# Reshaping a nanobody against a beta-lactamase

The target was a beta-lactamase from Pseudomonadota, possibly a single domain of it: MLKTLLISTFTITLSFSVWANDAFFQGAEALDKGDVKSAISLFEKAYSEGHSIAPYTIGVLYEKGEGVKQDFYQAKIWYTKAADKGHEGAKSRLPFVEAQITALEEGN

The starting nanobody, numbered sequentially along the chain like the target: EVQLQASGGGFVQPGGSLRLSCAASGAIFDVLLMGWFRQAPGKEREFVSAISADEGDTHYYADSVKGRFTISRDNSKNTVYLQMNSLRAEDTATYYCAWFVKDENGRYRLYWGQGTQVTVSS

Every structure and every effect on binding described here came from computation, not from an experiment.

## Around the target's Phe24 and Phe25

With L33R + G56L, the binder was predicted to grip the target better than the starting design did. In CDR1, Leu33 had rested against the target's Phe24 and Phe25. Arg33 kept both rings, reached the target's Ile53 and formed a hydrogen bond to its His51, while the binder settled into a shifted position. Arginine has a long hydrocarbon stem and a polar tip, which may suit a spot where nonpolar and polar groups meet. In CDR2, neither Gly56 nor Leu56 made lasting contact. The contacts therefore pointed to Arg33, although the swaps were not tested separately. Both were carried forward.

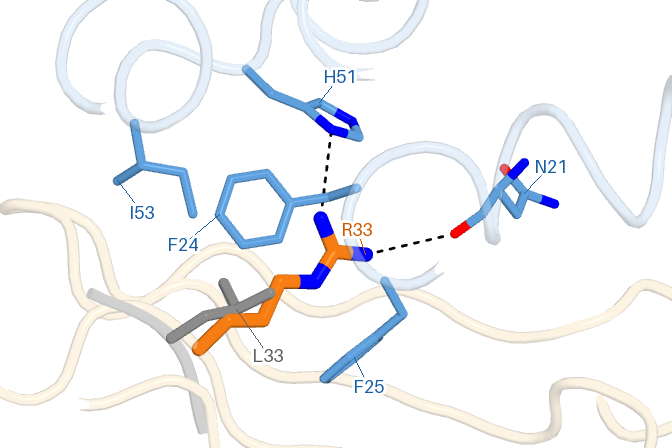
L33R in close-up, with the old side chain in gray, the new one in orange and the target's Asn21, Phe24, Phe25, His51 and Ile53 in blue. Only one of the repeated predictions is pictured each time, with dashes for its possible hydrogen bonds; the text goes by what most predictions agree on, which may be fewer bonds.

Introduced into this binder, G35N lowered the predicted affinity. Gly35 in CDR1 had only grazed the target's Phe25, and Asn35 pressed against it more fully. However, the binder moved. Its Tyr108 and Trp112 picked up contacts, but Arg33 lost both Phe25 and the hydrogen bond to His51, and Leu110 lost the target's Ala28. Adding a polar side chain here seemed to cost more among the neighbours than it gained, and Gly35 stayed.

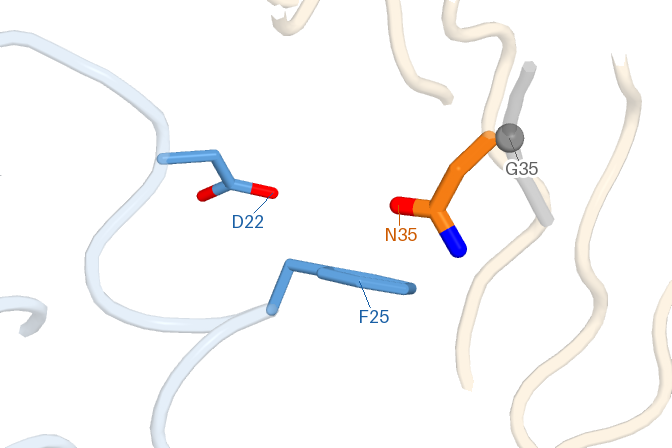
G35N shown with the target's Asp22 and Phe25.

For the binder carrying F100W + G106P, predicted association with the target was strongly disfavored relative to the best design so far. Phe100 in CDR3 had nestled among the target's helical Phe24, Ala28, Leu31 and Thr57, while Gly106 only brushed its Glu66. The variant could not be placed reliably on the target. Tryptophan may have been too large for the site, or proline may have denied the loop a shape that glycine allowed. Neither swap was kept.

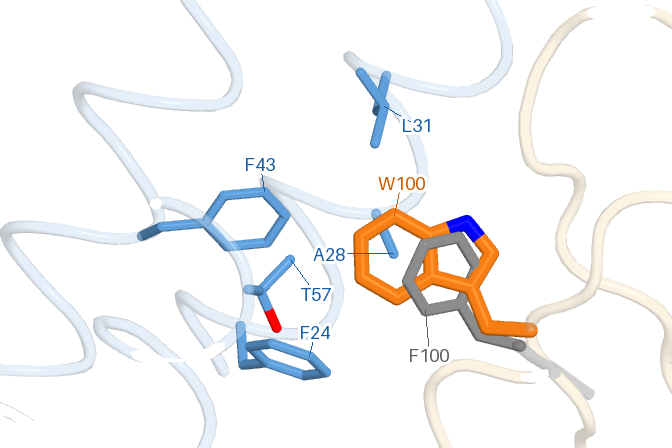
F100W among the target's Phe24, Ala28, Leu31, Phe43 and Thr57.

The A50I variant, set against the best design so far, was predicted to be a much weaker binder. Ala50 in CDR2 had sat against the target's Phe25, and with isoleucine no dependable bound arrangement emerged. Both side chains are nonpolar, so size was the likelier problem: a methyl group may have been all that fitted beside the ring. Ala50 was retained.

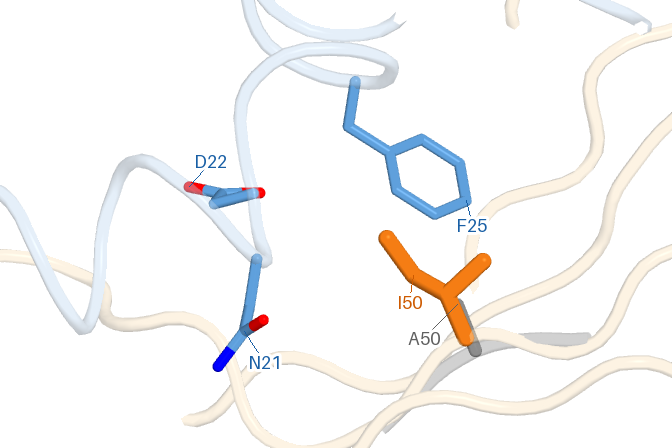
A50I laid onto the earlier design's pose, with the target's Asn21, Asp22 and Phe25.

With R33M + G35F, predicted binding went down. Met33 lay against the target's Ile53 and Tyr56, giving up arginine's contacts with Phe24 and Phe25 and its hydrogen bond to His51. Phe35 reached Phe24, and the binder shifted. Its Trp112 gained the target's Phe25, but Phe47 lost Asn21 and Leu110 lost Glu29. The missing polar tip, the added bulk at position 35 or both could have been responsible, and the pair was dropped.

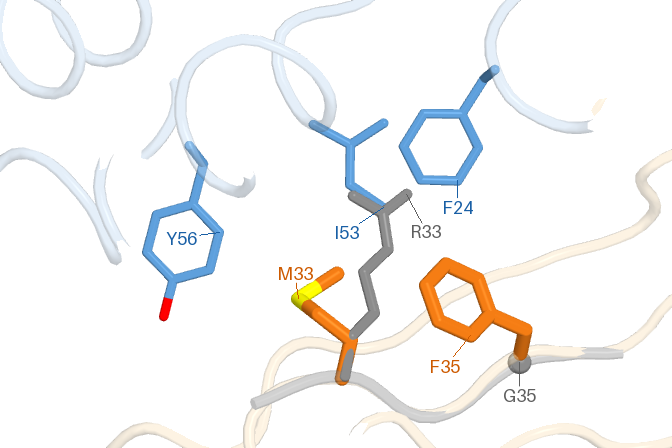
R33M + G35F, with the old binder laid onto the new pose and the target's Phe24, Ile53 and Tyr56 drawn.

## CDR3, CDR1 and the target's helices

With Y108F, the binder was predicted to hold the target far better. Tyr108 in CDR3 had leaned on the target's Tyr56 and Val60. Phe108 instead lay among Leu31, Thr57, Val60 and Leu61, a largely nonpolar patch on the helices. The two side chains differ only by a hydroxyl, which is costly to bury without a hydrogen-bonding partner, so removing it probably let the ring settle into the patch. Elsewhere, the binder's Lys102 gained a hydrogen bond to the target's Tyr56, and its Glu44 touched the target's Val18. Phe108 became part of the best design so far.

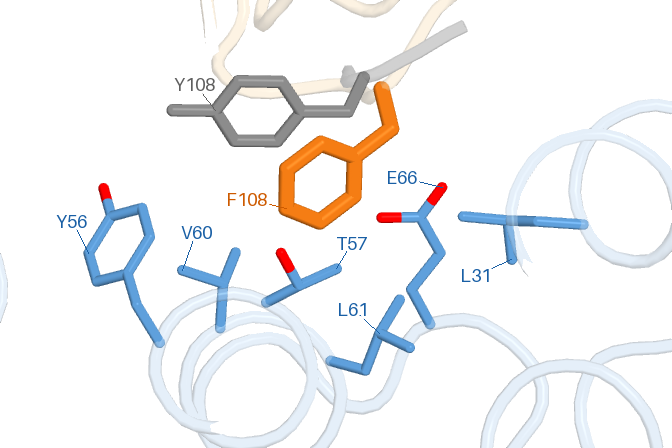
Y108F with the target's Leu31, Tyr56, Thr57, Val60, Leu61 and Glu66.

Introducing K102L compromised the computed affinity. Lys102 in CDR3 had supplied that hydrogen bond to the target's Tyr56, whereas Leu102 found no stable partner. The binder's Leu32 and Glu55 gained contacts, while Arg33 and Glu44 lost some. The position appeared to need the reach and polar end of lysine, which was kept.

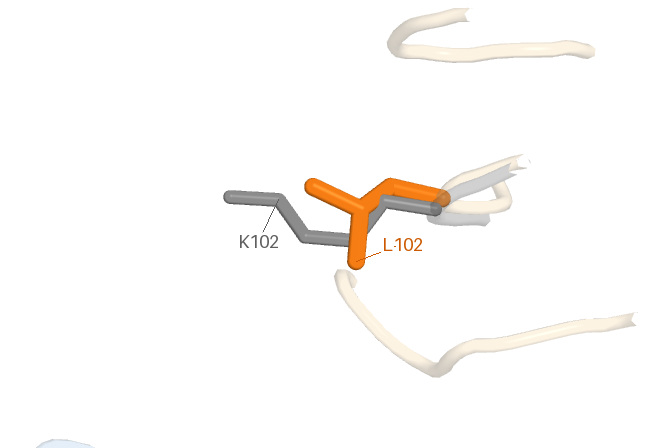
K102L, with the old binder laid onto the new pose and no target residue near enough to be drawn.

For the binder carrying L32P, modelled association was less favorable than for the best design so far. Leu32 in CDR1 had covered the target's Tyr56. The shorter proline touched Ile53 instead, and the neighbouring Arg33 lost its own contact with Ile53. A new contact between the binder's Arg107 and the target's Glu66 did not make up the difference. Leucine, which probably offered better reach and a less constrained backbone, remained.

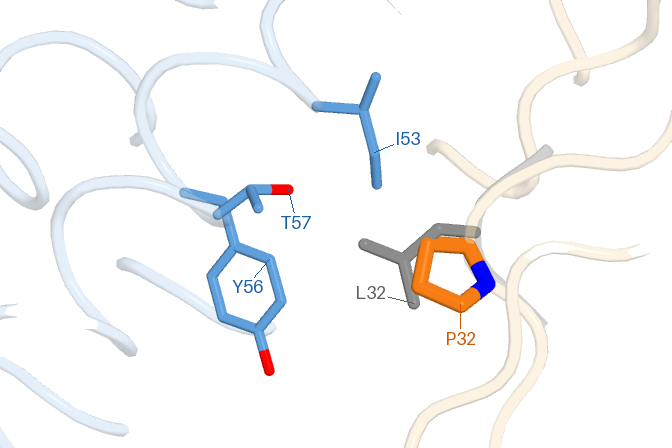
L32P beside the target's Ile53, Tyr56 and Thr57.

The L110M variant was computed to be a weaker binder than the best design so far. Leu110 in CDR3 had stretched along one target helix, touching Phe25, Ala28, Glu29 and Asp32. Met110 kept these except for Glu29, and the binder's Glu55 gained contact with the target's Glu88. So small a change did not fully explain the result, though branched leucine may fit this surface more snugly than flexible methionine. The swap was discarded.

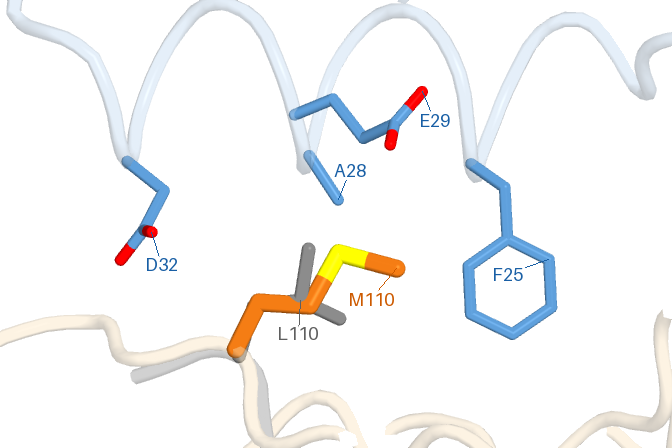
L110M against the target's Phe25, Ala28, Glu29 and Asp32.

## The CDR2 and CDR3 sides of the interface

For S52T + T58E, both in CDR2, predicted binding went up. The binder's Ser52 had touched the target's Ile53, while Thr52 made no consistent contact in this variant. Thr58 had been out of contact, but Glu58 formed hydrogen bonds to both the backbone and the side chain of the target's Ser52, a loop residue. The binder's Asp54 gave up its own bond to that serine, Glu44 left the target's Val18, and Leu56 came to rest on the target's Gly86. A longer side chain bringing a carboxylate to the loop was the plausible source of the gain, though neither swap was isolated. Both were carried forward.

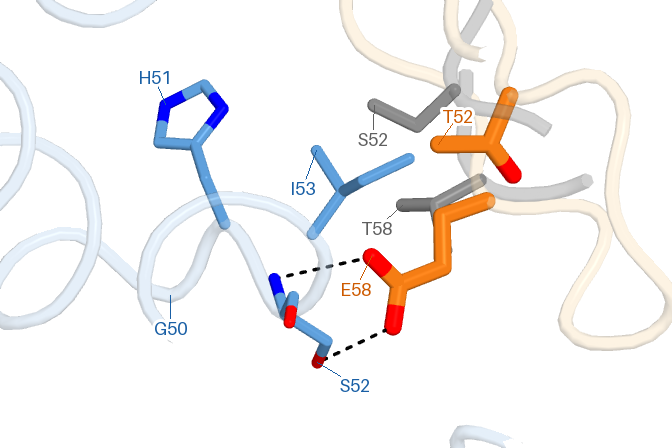
T58E and S52T with the target's Gly50, His51, Ser52 and Ile53.

With D54K + F108W, the binder was expected to grip the target far worse. Asp54 in CDR2 had been hydrogen-bonded to the target's His87, and the oppositely charged Lys54 found nothing to hold. In CDR3, Trp108 retained only the target's Leu31, losing Thr57, Val60 and Leu61, which suggested that the larger ring did not fit the patch. New contacts from the binder's Leu56, Phe100 and Leu110 did not compensate. Each swap removed interactions, so the loss could not be assigned to just one, and neither was kept.

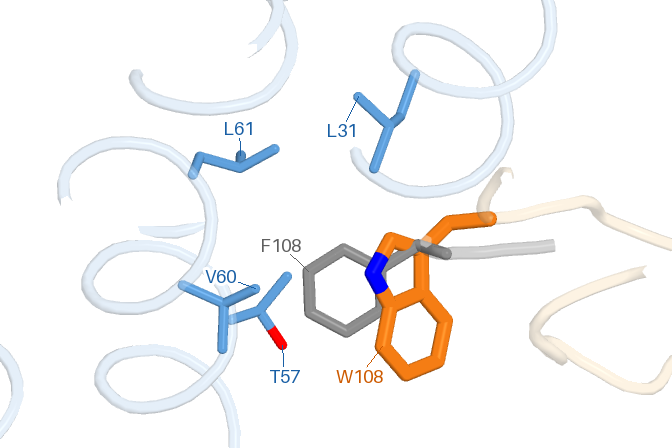
F108W with the target's Leu31, Thr57, Val60 and Leu61.

Introduced together, A50L + F108N sharply reduced the predicted affinity. Ala50 had been in light contact with the target's Phe25, and Phe108 had occupied the patch around Val60. No trustworthy complex was obtained for the variant. Leucine may have crowded position 50, as isoleucine seemed to, while the small, polar asparagine was a poor chemical match for the nonpolar patch. Either could have been enough, and the best design so far was unchanged.

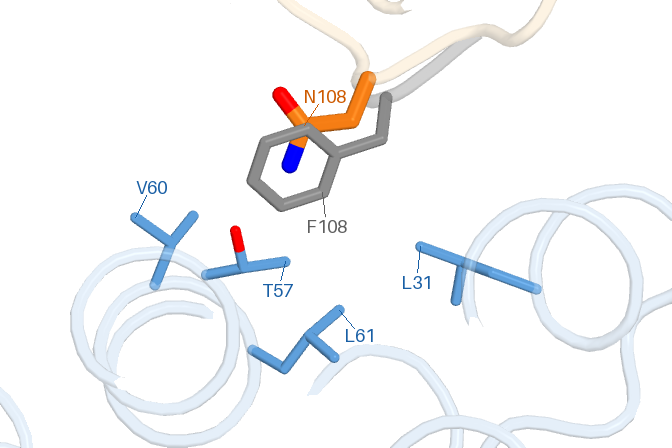
F108N laid onto the earlier design's pose, with the target's Leu31, Thr57, Val60 and Leu61.

For the binder carrying F100T + G106Q, computed association fell far below that of the best design so far. Thr100 still touched the target's Phe24 but no longer reached Ala28, Leu31 or Thr57, and the binder's Leu110 lost the target's Ala28 and Asp32. Gln106 made fuller contact with the target's Lys64 than glycine had. An underfilled site at position 100 was the likelier explanation, but both variants at that position also replaced Gly106, so the glycine may have mattered too. Phe100 and Gly106 stayed.

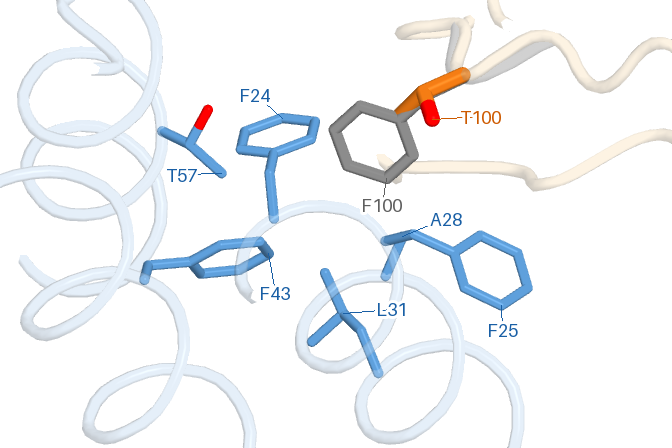
F100T among the target's Phe24, Phe25, Ala28, Leu31, Phe43 and Thr57.

## CDR1, CDR2 and the target's loops

The R33Y variant, set against the best design so far, was predicted to be a stronger binder. By this stage Arg33 had a salt bridge to the target's Asp22, besides its hydrogen bond to His51 and its contacts with Phe24 and Phe25. Tyr33 hydrogen-bonded to Asp22 and His51 and fitted closely against both, as well as Phe24, Phe25 and Ile53. The binder's Tyr60 also gained a hydrogen bond to the backbone of the target's Gly50, and its Ala98 met Phe25. A broad ring with a polar tip apparently outweighed the lost charge. Here the hydroxyl had partners, unlike the one at position 108. Tyr33 was adopted.

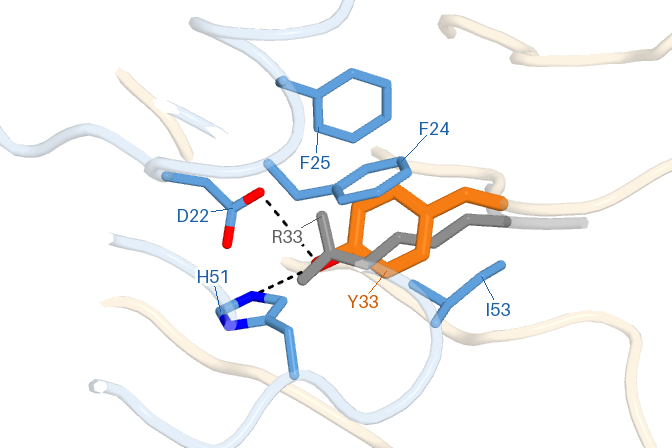
R33Y with the target's Asp22, Phe24, Phe25, His51 and Ile53.

With Y33L, which restored the starting residue, modelled binding went down. Leu33 kept the target's Phe24 and Phe25 but lost Asp22, His51 and Ile53, and the new contacts from the binder's Tyr60 and Ala98 disappeared. Its Arg107 gained a salt bridge to the target's Glu66, while its Glu55 came close to the like-charged Glu88 of the target. This single swap supported the idea that nonpolar contact alone left the site partly unsatisfied. Tyr33 was retained.

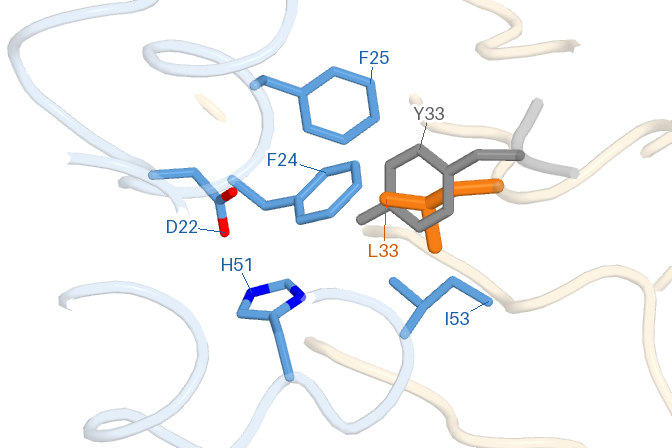
Y33L with the target's Asp22, Phe24, Phe25, His51 and Ile53.

With D54I + L56S, the binder was predicted to hold the target much less well. Ile54 could not reproduce aspartate's hydrogen bond to the target's His87 and only skimmed that residue and Ile53. Leu56 had lain over the target's Gly86 and His87, a contact that the small serine lost. The binder's Glu55 also lost a hydrogen bond to the backbone of the target's Glu88, and its Phe47 left Phe25. Together the swaps seemed to release CDR2 from this target loop, and both were dropped.

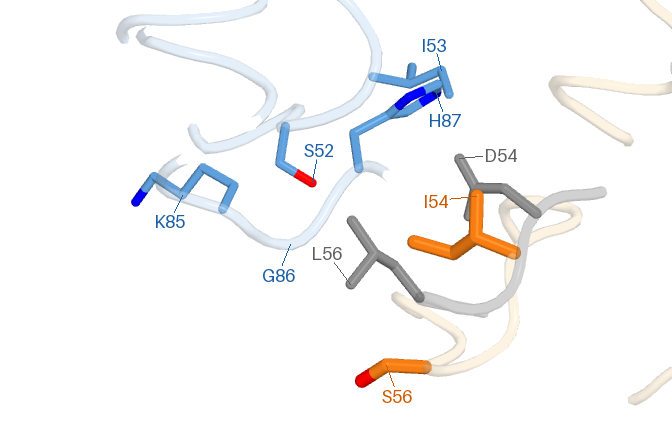
D54I + L56S with the target's Ser52, Ile53, Lys85, Gly86 and His87.

## The interface as a whole

The best design overall differed from the start by L33Y + S52T + G56L + T58E + Y108F. It was predicted to bind far better than the starting nanobody, with a confidently modelled interface.

Its sequence: EVQLQASGGGFVQPGGSLRLSCAASGAIFDVLYMGWFRQAPGKEREFVSAITADELDEHYYADSVKGRFTISRDNSKNTVYLQMNSLRAEDTATYYCAWFVKDENGRFRLYWGQGTQVTVSS

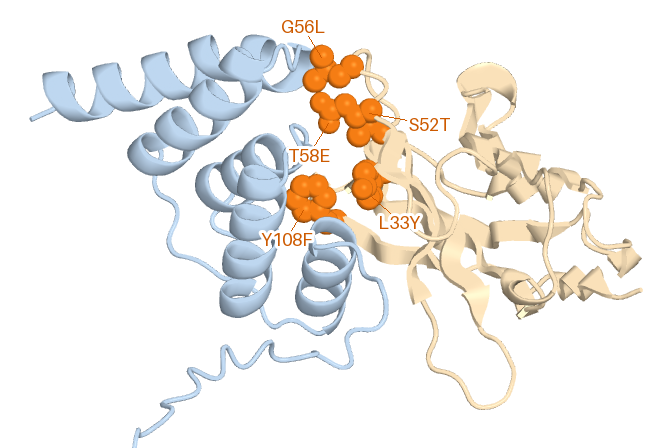
The whole final complex, with the target in pale blue, the binder in pale orange and the side chains that differ from the start as orange spheres.

On the target's helices, the predictions favored well-fitted nonpolar side chains. The clearest case was the binder's Phe108, against the target's Leu31, Thr57, Val60 and Leu61. The binder's Phe100 lay by Phe24 and Ala28, its Leu110 along the helix from Phe25 to Asp32, and its Leu32 against Ile53 and Tyr56.

Toward the target's loops and at the edges, they favored polar groups with definite partners. The binder's Tyr33 combined an aromatic ring with hydrogen bonds to Asp22 and His51, and its Lys102 reached Tyr56. In CDR2, Glu58 bonded to the target's Ser52 and Asp54 to His87, with Leu56 alongside, though these CDR2 positions were only ever changed in pairs.

The predictions argued against added bulk at binder positions 35 and 50, beside the target's Phe25, and against a hydroxyl at 108, proline at 32, methionine at 110 and leucine at 33 or 102. Less certainly, because those swaps came in pairs, they also disfavored larger or smaller replacements for Phe100 and Phe108, and the loss of Asp54 or Gly106.